# Side-chain replacements in a minibinder against FlgN

The target was FlgN, a flagellar chaperone from Plesiomonas shigelloides. Its binding site was mostly helical and mixed hydrophobic side chains with polar and charged ones.

Target sequence: MTLSINDLLEQQQQTLLALDPLIEQELQALIAHDAEQIQALSEQKNQLLQTLQQGDQAIAAHPERSQLLADDPRLVAIRQSLSSCQTRNALLGEVMKEARISLSRLESQLMAIRGKEMMTYDAEGRTRNTSTLGNNVRV

Starting 72-residue binder: MSEADRDFDRRIADIIRRGIAVLERKLGGPLSEEEIEALEENVSESARPYRRVIAAQARAERGDGDDADDDD

Predicted starting complex, target first:
Amino acid sequence: MTLSINDLLEQQQQTLLALDPLIEQELQALIAHDAEQIQALSEQKNQLLQTLQQGDQAIAAHPERSQLLADDPRLVAIRQSLSSCQTRNALLGEVMKEARISLSRLESQLMAIRGKEMMTYDAEGRTRNTSTLGNNVRV
Amino acid sequence: MSEADRDFDRRIADIIRRGIAVLERKLGGPLSEEEIEALEENVSESARPYRRVIAAQARAERGDGDDADDDD
Repeated sequence: MTLSINDLLEQQQQTLLALDPLIEQELQALIAHDAEQIQALSEQKNQLLQTLQQGDQAIAAHPERSQLLADDPRLVAIRQSLSSCQTRNALLGEVMKEARISLSRLESQLMAIRGKEMMTYDAEGRTRNTSTLGNNVRV
Repeated sequence: MSEADRDFDRRIADIIRRGIAVLERKLGGPLSEEEIEALEENVSESARPYRRVIAAQARAERGDGDDADDDD
């Protein structure tokens, strides 16, 4: 079945709307250091971005494309939404870089805190470096 | 304090709760108060780019195209 140009435009708008919650969820997962959720959300986001690219190509090549004015309000809205998504997605890249550095530092802080807690207990009782679990804090 | 600032603070609190849950699951037990404070500082330091993303999203939802609330 061949979709009409109107169906393609609607699909494109719906795909753009579906990206908004994914971008928000990915941001939250990045800052919370939820590695599994980051991976799952990034994969979903990239699939929708690929769908947007395919939809743009399908609209551009569609036989009914010549029936649309260059300034059709739907085309204008789609271009504006895509530009906003690209800007927000680029900012996610900045968050991802910060999250990687931030996670490594947090892991070091947690290891230091737990090492200090063992030493505090030692000052009140018997000491040994008994943490064989010191390597359990990993991403 | 503006509405936007309160909304941002709520989002940060939610992120901190999620981060605590993630770490407690990974470590197999509750975090100490000092560990929670370390995570809170960690999230706060990461929040600056997140505020920029939220601002960009708010501009898109207004549809105003940009008068330029320029900001930092």

All structures and effects on binding were computed, not measured. Each variant was built on, and compared with, the best design so far, called the incumbent.

## G19→I/E34→Y

Binder G19, in helix 1, grazed target A32, while E34, in helix 2, lay against target I113 near the like-charged E117. When the pair was modeled, the complex was greatly destabilized. No reliable binding arrangement emerged, and neither replacement could be blamed individually.

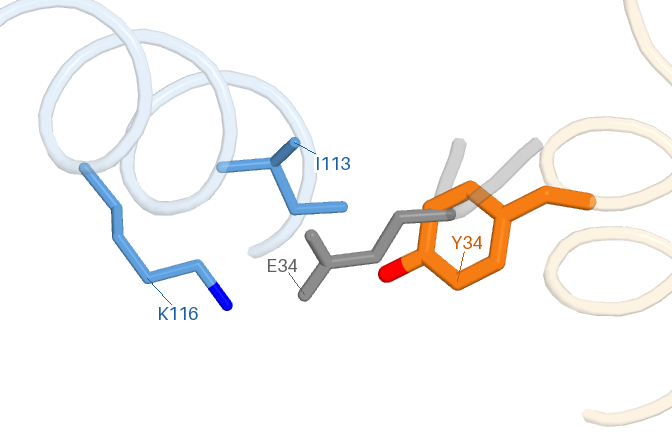
E34→Y overlaid on the earlier pose, with the old side chain gray, the new one orange and target I113 and K116 blue. Only one of the repeated predictions is pictured each time, with dashes for its possible hydrogen bonds; the description keeps to bonds found in a majority of the models.

## K26→D

Binder K26, in helix 1, had no persistent target contact. The predicted effect of aspartate on affinity was strongly detrimental. The binder could not be placed reliably, which its contacts did not explain.

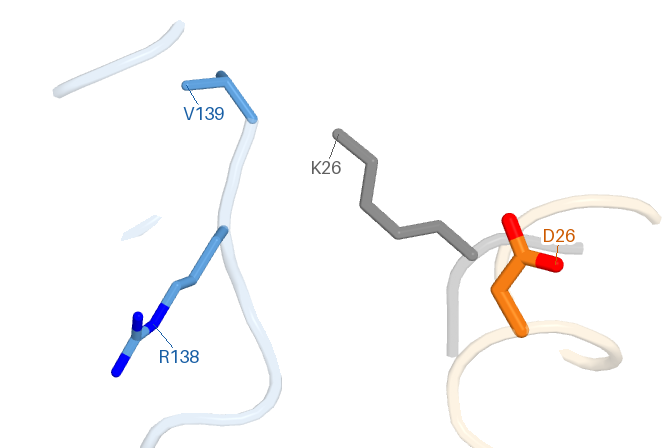
K26→D on the earlier pose, with target R138 and V139.

## N42→D

Binder N42, in helix 2, hydrogen-bonded to target H33 and S102 and touched L106. Under N42→D, predicted affinity went up, and this variant became the incumbent. Aspartate kept those partners and also packed against H33 and S102. Elsewhere, binder R18, S46 and R48 gained contacts with target A32, A99 and E98, respectively, while binder V53 and Q57 lost some packing. The carboxylate may have been a better hydrogen-bond acceptor for this polar patch than the amide.

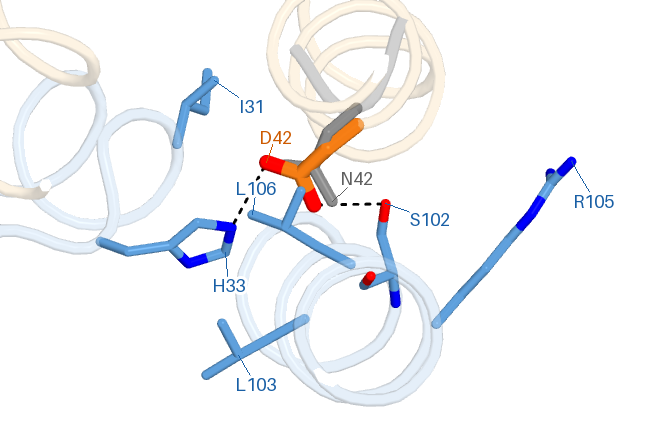
N42→D with target H33, S102, R105 and L106.

## P30→D/E41→W

Binder loop residue P30 brushed target R114, and E41, in helix 2, had no regular target partner. Modeled engagement fell far below the incumbent's. No dependable pose was found, and the sparse contacts gave no reason.

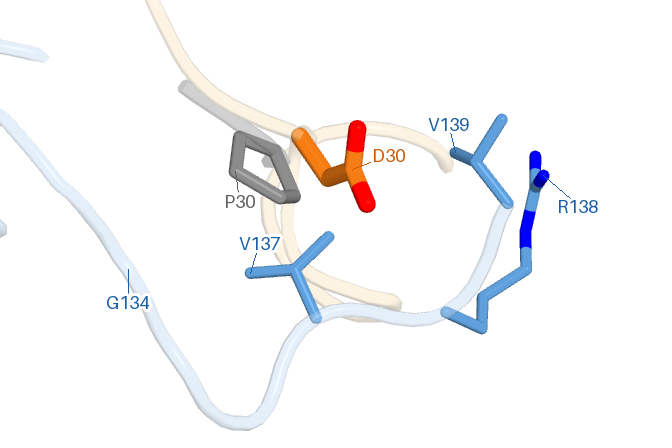
P30→D on the earlier pose, with target G134, V137, R138 and V139.

## E24→Q/E45→D

Binder E24, in helix 1, made no lasting target contact, whereas E45, in helix 2, hydrogen-bonded to target S102 and formed a salt bridge with R105. When both replacements were modeled, the complex was severely destabilized, leaving its geometry uncertain. The shorter aspartate may have fallen short of those partners, but its effect was not isolated.

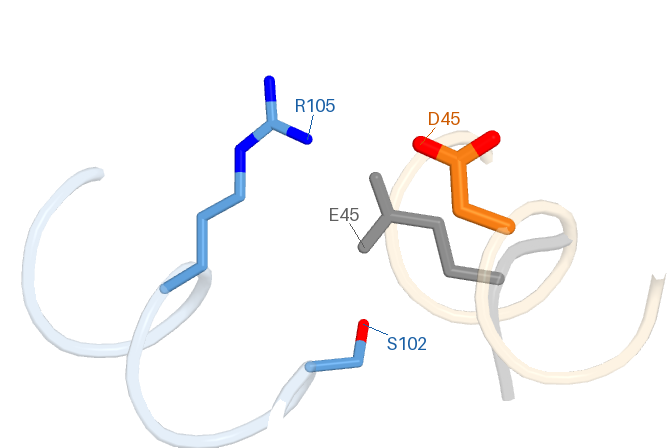
E45→D on the earlier pose, with target S102 and R105.

## D42→L/V53→M

Binder D42 hydrogen-bonded to target H33 and S102, and V53, in helix 3, touched target L91. The expected effect on affinity was highly detrimental, with no credible pose. Leucine's inability to form side-chain hydrogen bonds was a plausible cause, although methionine could have contributed.

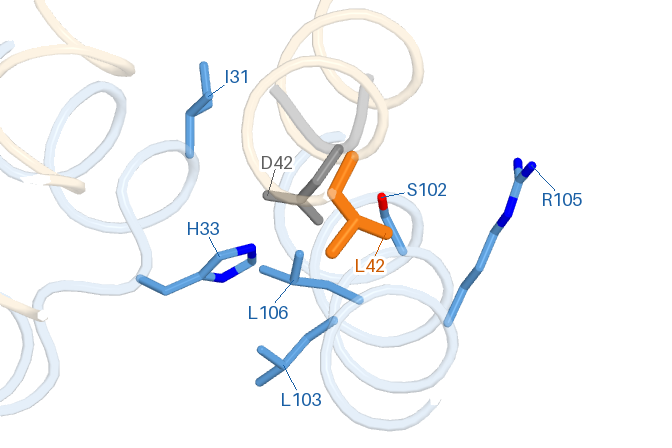
D42→L on the earlier pose, with target H33, S102 and L106.

## G29→S

Binder G29 sat in a loop without consistent target contact. Under G29→S, computed affinity went down sharply, and the binder's placement became uncertain. Contacts offered no explanation, though the loop may have needed a backbone conformation favored by glycine.

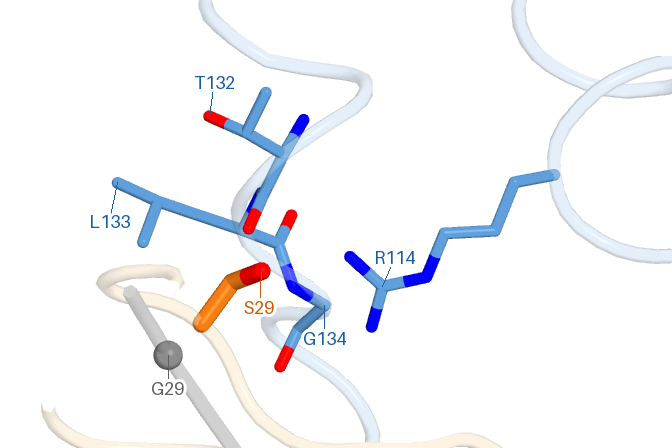
G29→S on the earlier pose, with target R114, T132, L133 and G134.

## E35→K

Binder E35, in helix 2, rested against target L110, I113 and R114, forming a salt bridge with the last. With lysine, predicted engagement was greatly reduced, and no trustworthy pose remained. Reversing the charge probably turned attraction to R114 into repulsion.

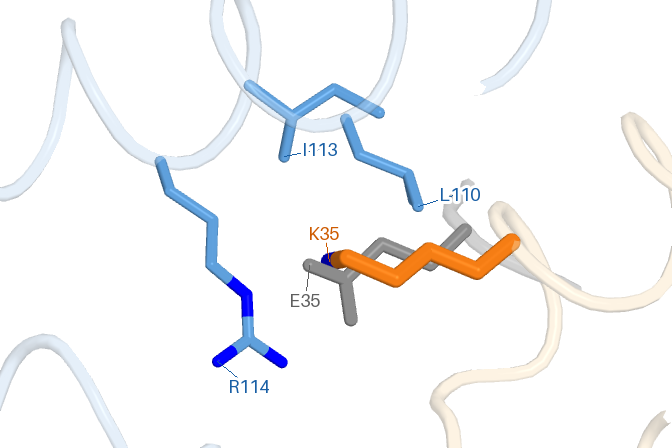
E35→K on the earlier pose, with target L110, I113 and R114.

## D42→A/E45→K

Binder D42 and E45 together made polar contacts with target H33, S102 and R105. The modeled complex was greatly destabilized by these replacements. A42 touched target H33 and L106 without hydrogen bonds, and K45 brought positive charge near R105. Both changes plausibly hurt, despite a new hydrogen bond from binder S46 to target H33.

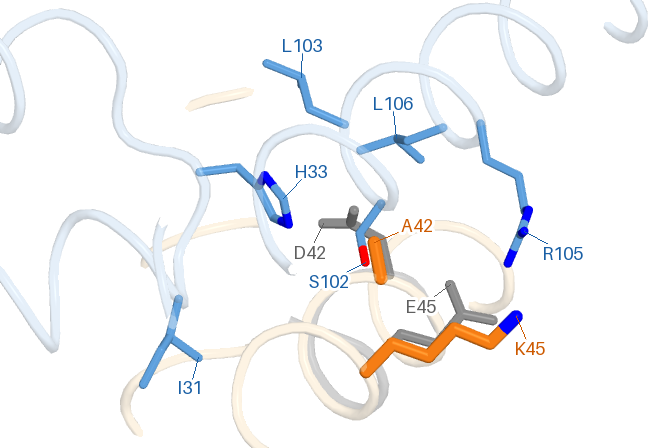
D42→A/E45→K with target H33, S102, R105 and L106.

## I36→M/E45→L

In binder helix 2, I36 had no stable target contact, while E45 engaged target S102 and R105. The predicted effect on affinity was detrimental. Neither new side chain held on to the target, suggesting that the loss of E45's polar contacts mattered, although methionine was not tested separately.

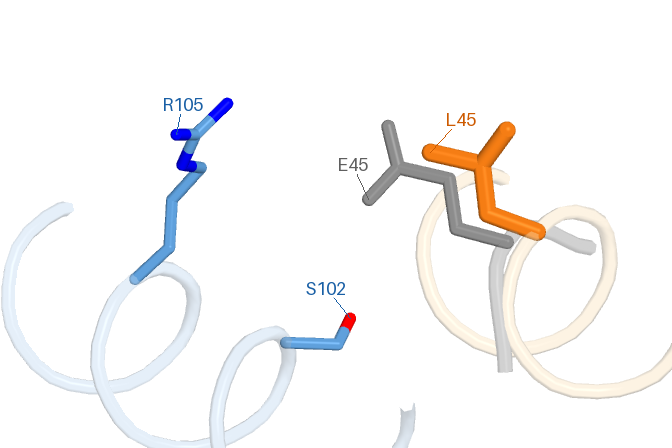
E45→L with target S102 and R105.

## L31→Y

Binder loop residue L31 made only glancing contact with target R114. Under L31→Y, expected affinity dropped steeply, with no well-defined pose. The aromatic ring may have fitted the loop poorly, but the contacts did not establish this.

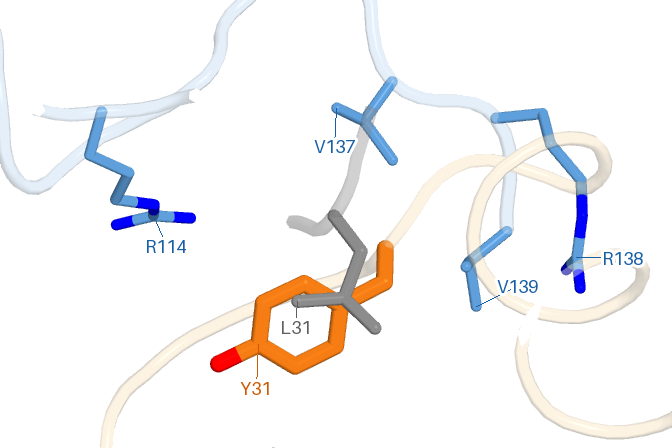
L31→Y on the earlier pose, with target R114, V137, R138 and V139.

## E24→D

This replacement shortened binder E24, which lacked a regular target partner, while retaining its charge. Computed engagement was far weaker than the incumbent's. No reliable pose emerged, for reasons the contacts did not reveal.

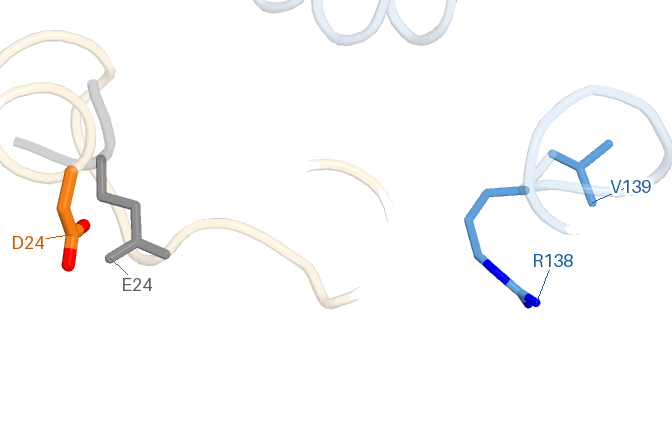
Binder E24→D with target R138 and V139.

## R11→L

Binder R11, in helix 1, formed a salt bridge with target E24. When leucine was modeled, the complex was severely destabilized and its arrangement became uncertain. A shorter, nonpolar side chain probably suited this acidic, polar surface poorly.

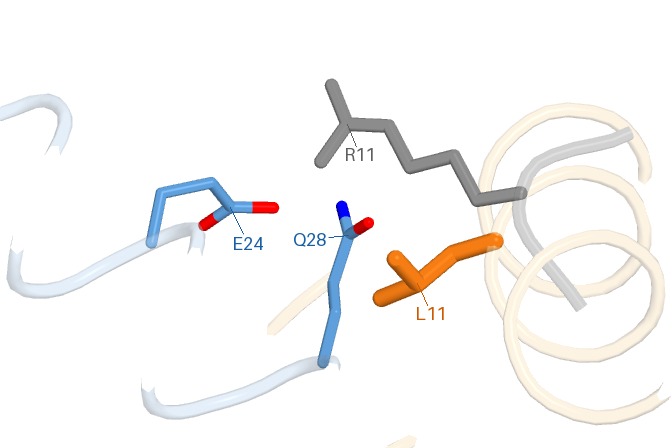
R11→L on the earlier pose, with target E24 and Q28.

## L23→S

Binder L23, in helix 1, packed against target L110. Essentially no effect on affinity was predicted for serine, and the incumbent was retained. S23 made no persistent target contact, suggesting that this hydrophobic contact was dispensable.

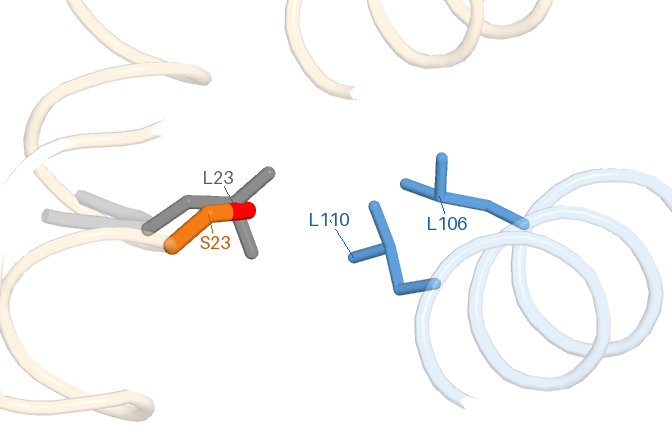
L23→S with target L106 and L110.

## L31→V

Binder L31, at the fringe of target R114, was replaced with the smaller valine. Predicted affinity went down sharply, and the binder could not be positioned with confidence. Since both larger and smaller residues fared badly, leucine's shape may have supported the loop itself.

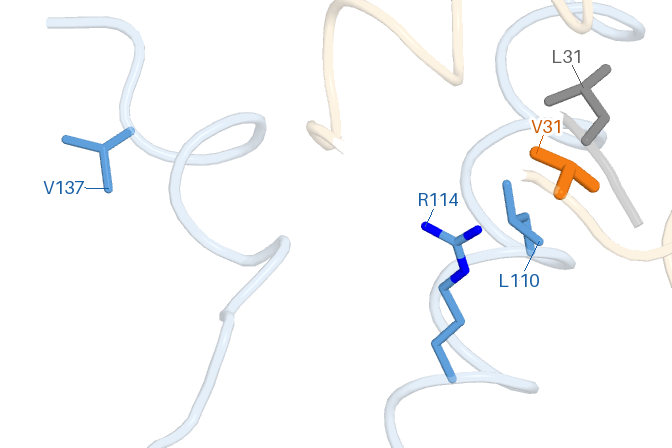
L31→V on the earlier pose, with target L110, R114 and V137.

## K26→R/A38→V

In the incumbent, binder K26 lightly touched target E107, and A38, in helix 2, lay against target Q109. Modeled engagement improved, and both replacements were carried forward. R26 formed a salt bridge with E107, while V38 kept the Q109 contact. The pose shifted, bringing binder R11 against target Q28 and binder Y50 against target L91 and V95. Binder D42 lost some contacts, and E45 lost its salt bridge. Arginine's reach and valine's added bulk may both have helped, but their contributions were not separated.

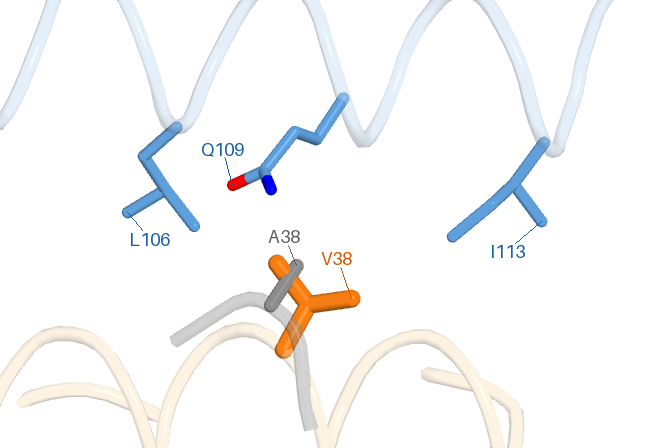
A38→V with target L106, Q109 and I113.

## D42→S

Binder D42 still hydrogen-bonded to target H33 and S102 and touched L106. When serine was modeled, the stability of the complex was essentially unaffected, and aspartate was retained. S42 hydrogen-bonded to H33 and the S102 backbone and kept the L106 contact. In this background, hydrogen bonding apparently mattered more than negative charge.

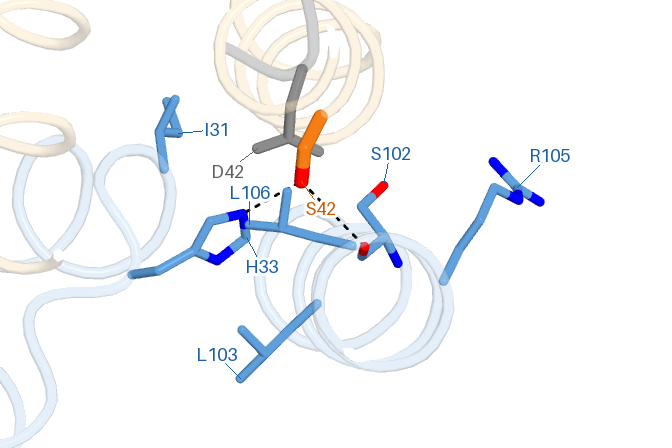
D42→S with target H33, S102 and L106.

## D7→R

Binder D7, in helix 1, had no sustained target contact. The computed effect of arginine on affinity was detrimental. R7 also found no target partner. Elsewhere, binder R11 and R18 lost packing against the target, while E34, E45 and Y50 gained polar contacts, so any cause was probably indirect.

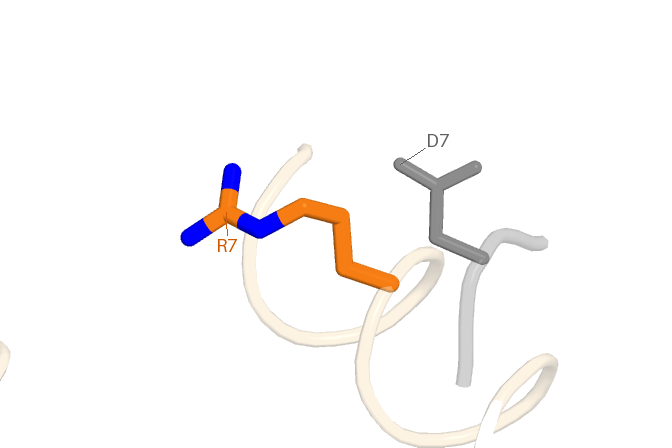
Close-up of D7→R.

## The final design

The best design carried K26→R/A38→V/N42→D. It was predicted to bind far better than the starting design, and its interface was modeled with confidence.

Final sequence: MSEADRDFDRRIADIIRRGIAVLERRLGGPLSEEEIEVLEEDVSESARPYRRVIAAQARAERGDGDDADDDD

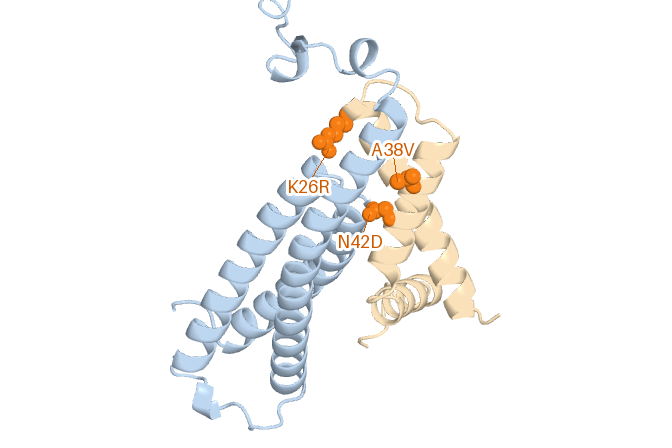
The final complex, with the target pale blue, the binder pale orange and side chains differing from the start as orange spheres.

## What FlgN wanted from a binder

The predictions favored a short hydrogen-bonding side chain, aspartate or serine, at binder position 42 facing target H33 and S102. They also favored glutamate at 35 against target R114 and arginine at 11 near target E24 and Q28. Arginine at 26, reaching target E107, was favored together with valine at 38 on target Q109. Binder I15, V43 and Y50 covered the hydrophobic target residues I31, A32, L91 and V95 but were never varied, whereas binder L23 tolerated serine.

The predictions disfavored charge reversals at binder positions 7, 26 and 35. Nonpolar residues at 42 and replacements of E45 also fared poorly, though always alongside another change. Finally, they favored leaving binder E24, G29 and L31 intact, since having little contact with the target did not make a position safe to change.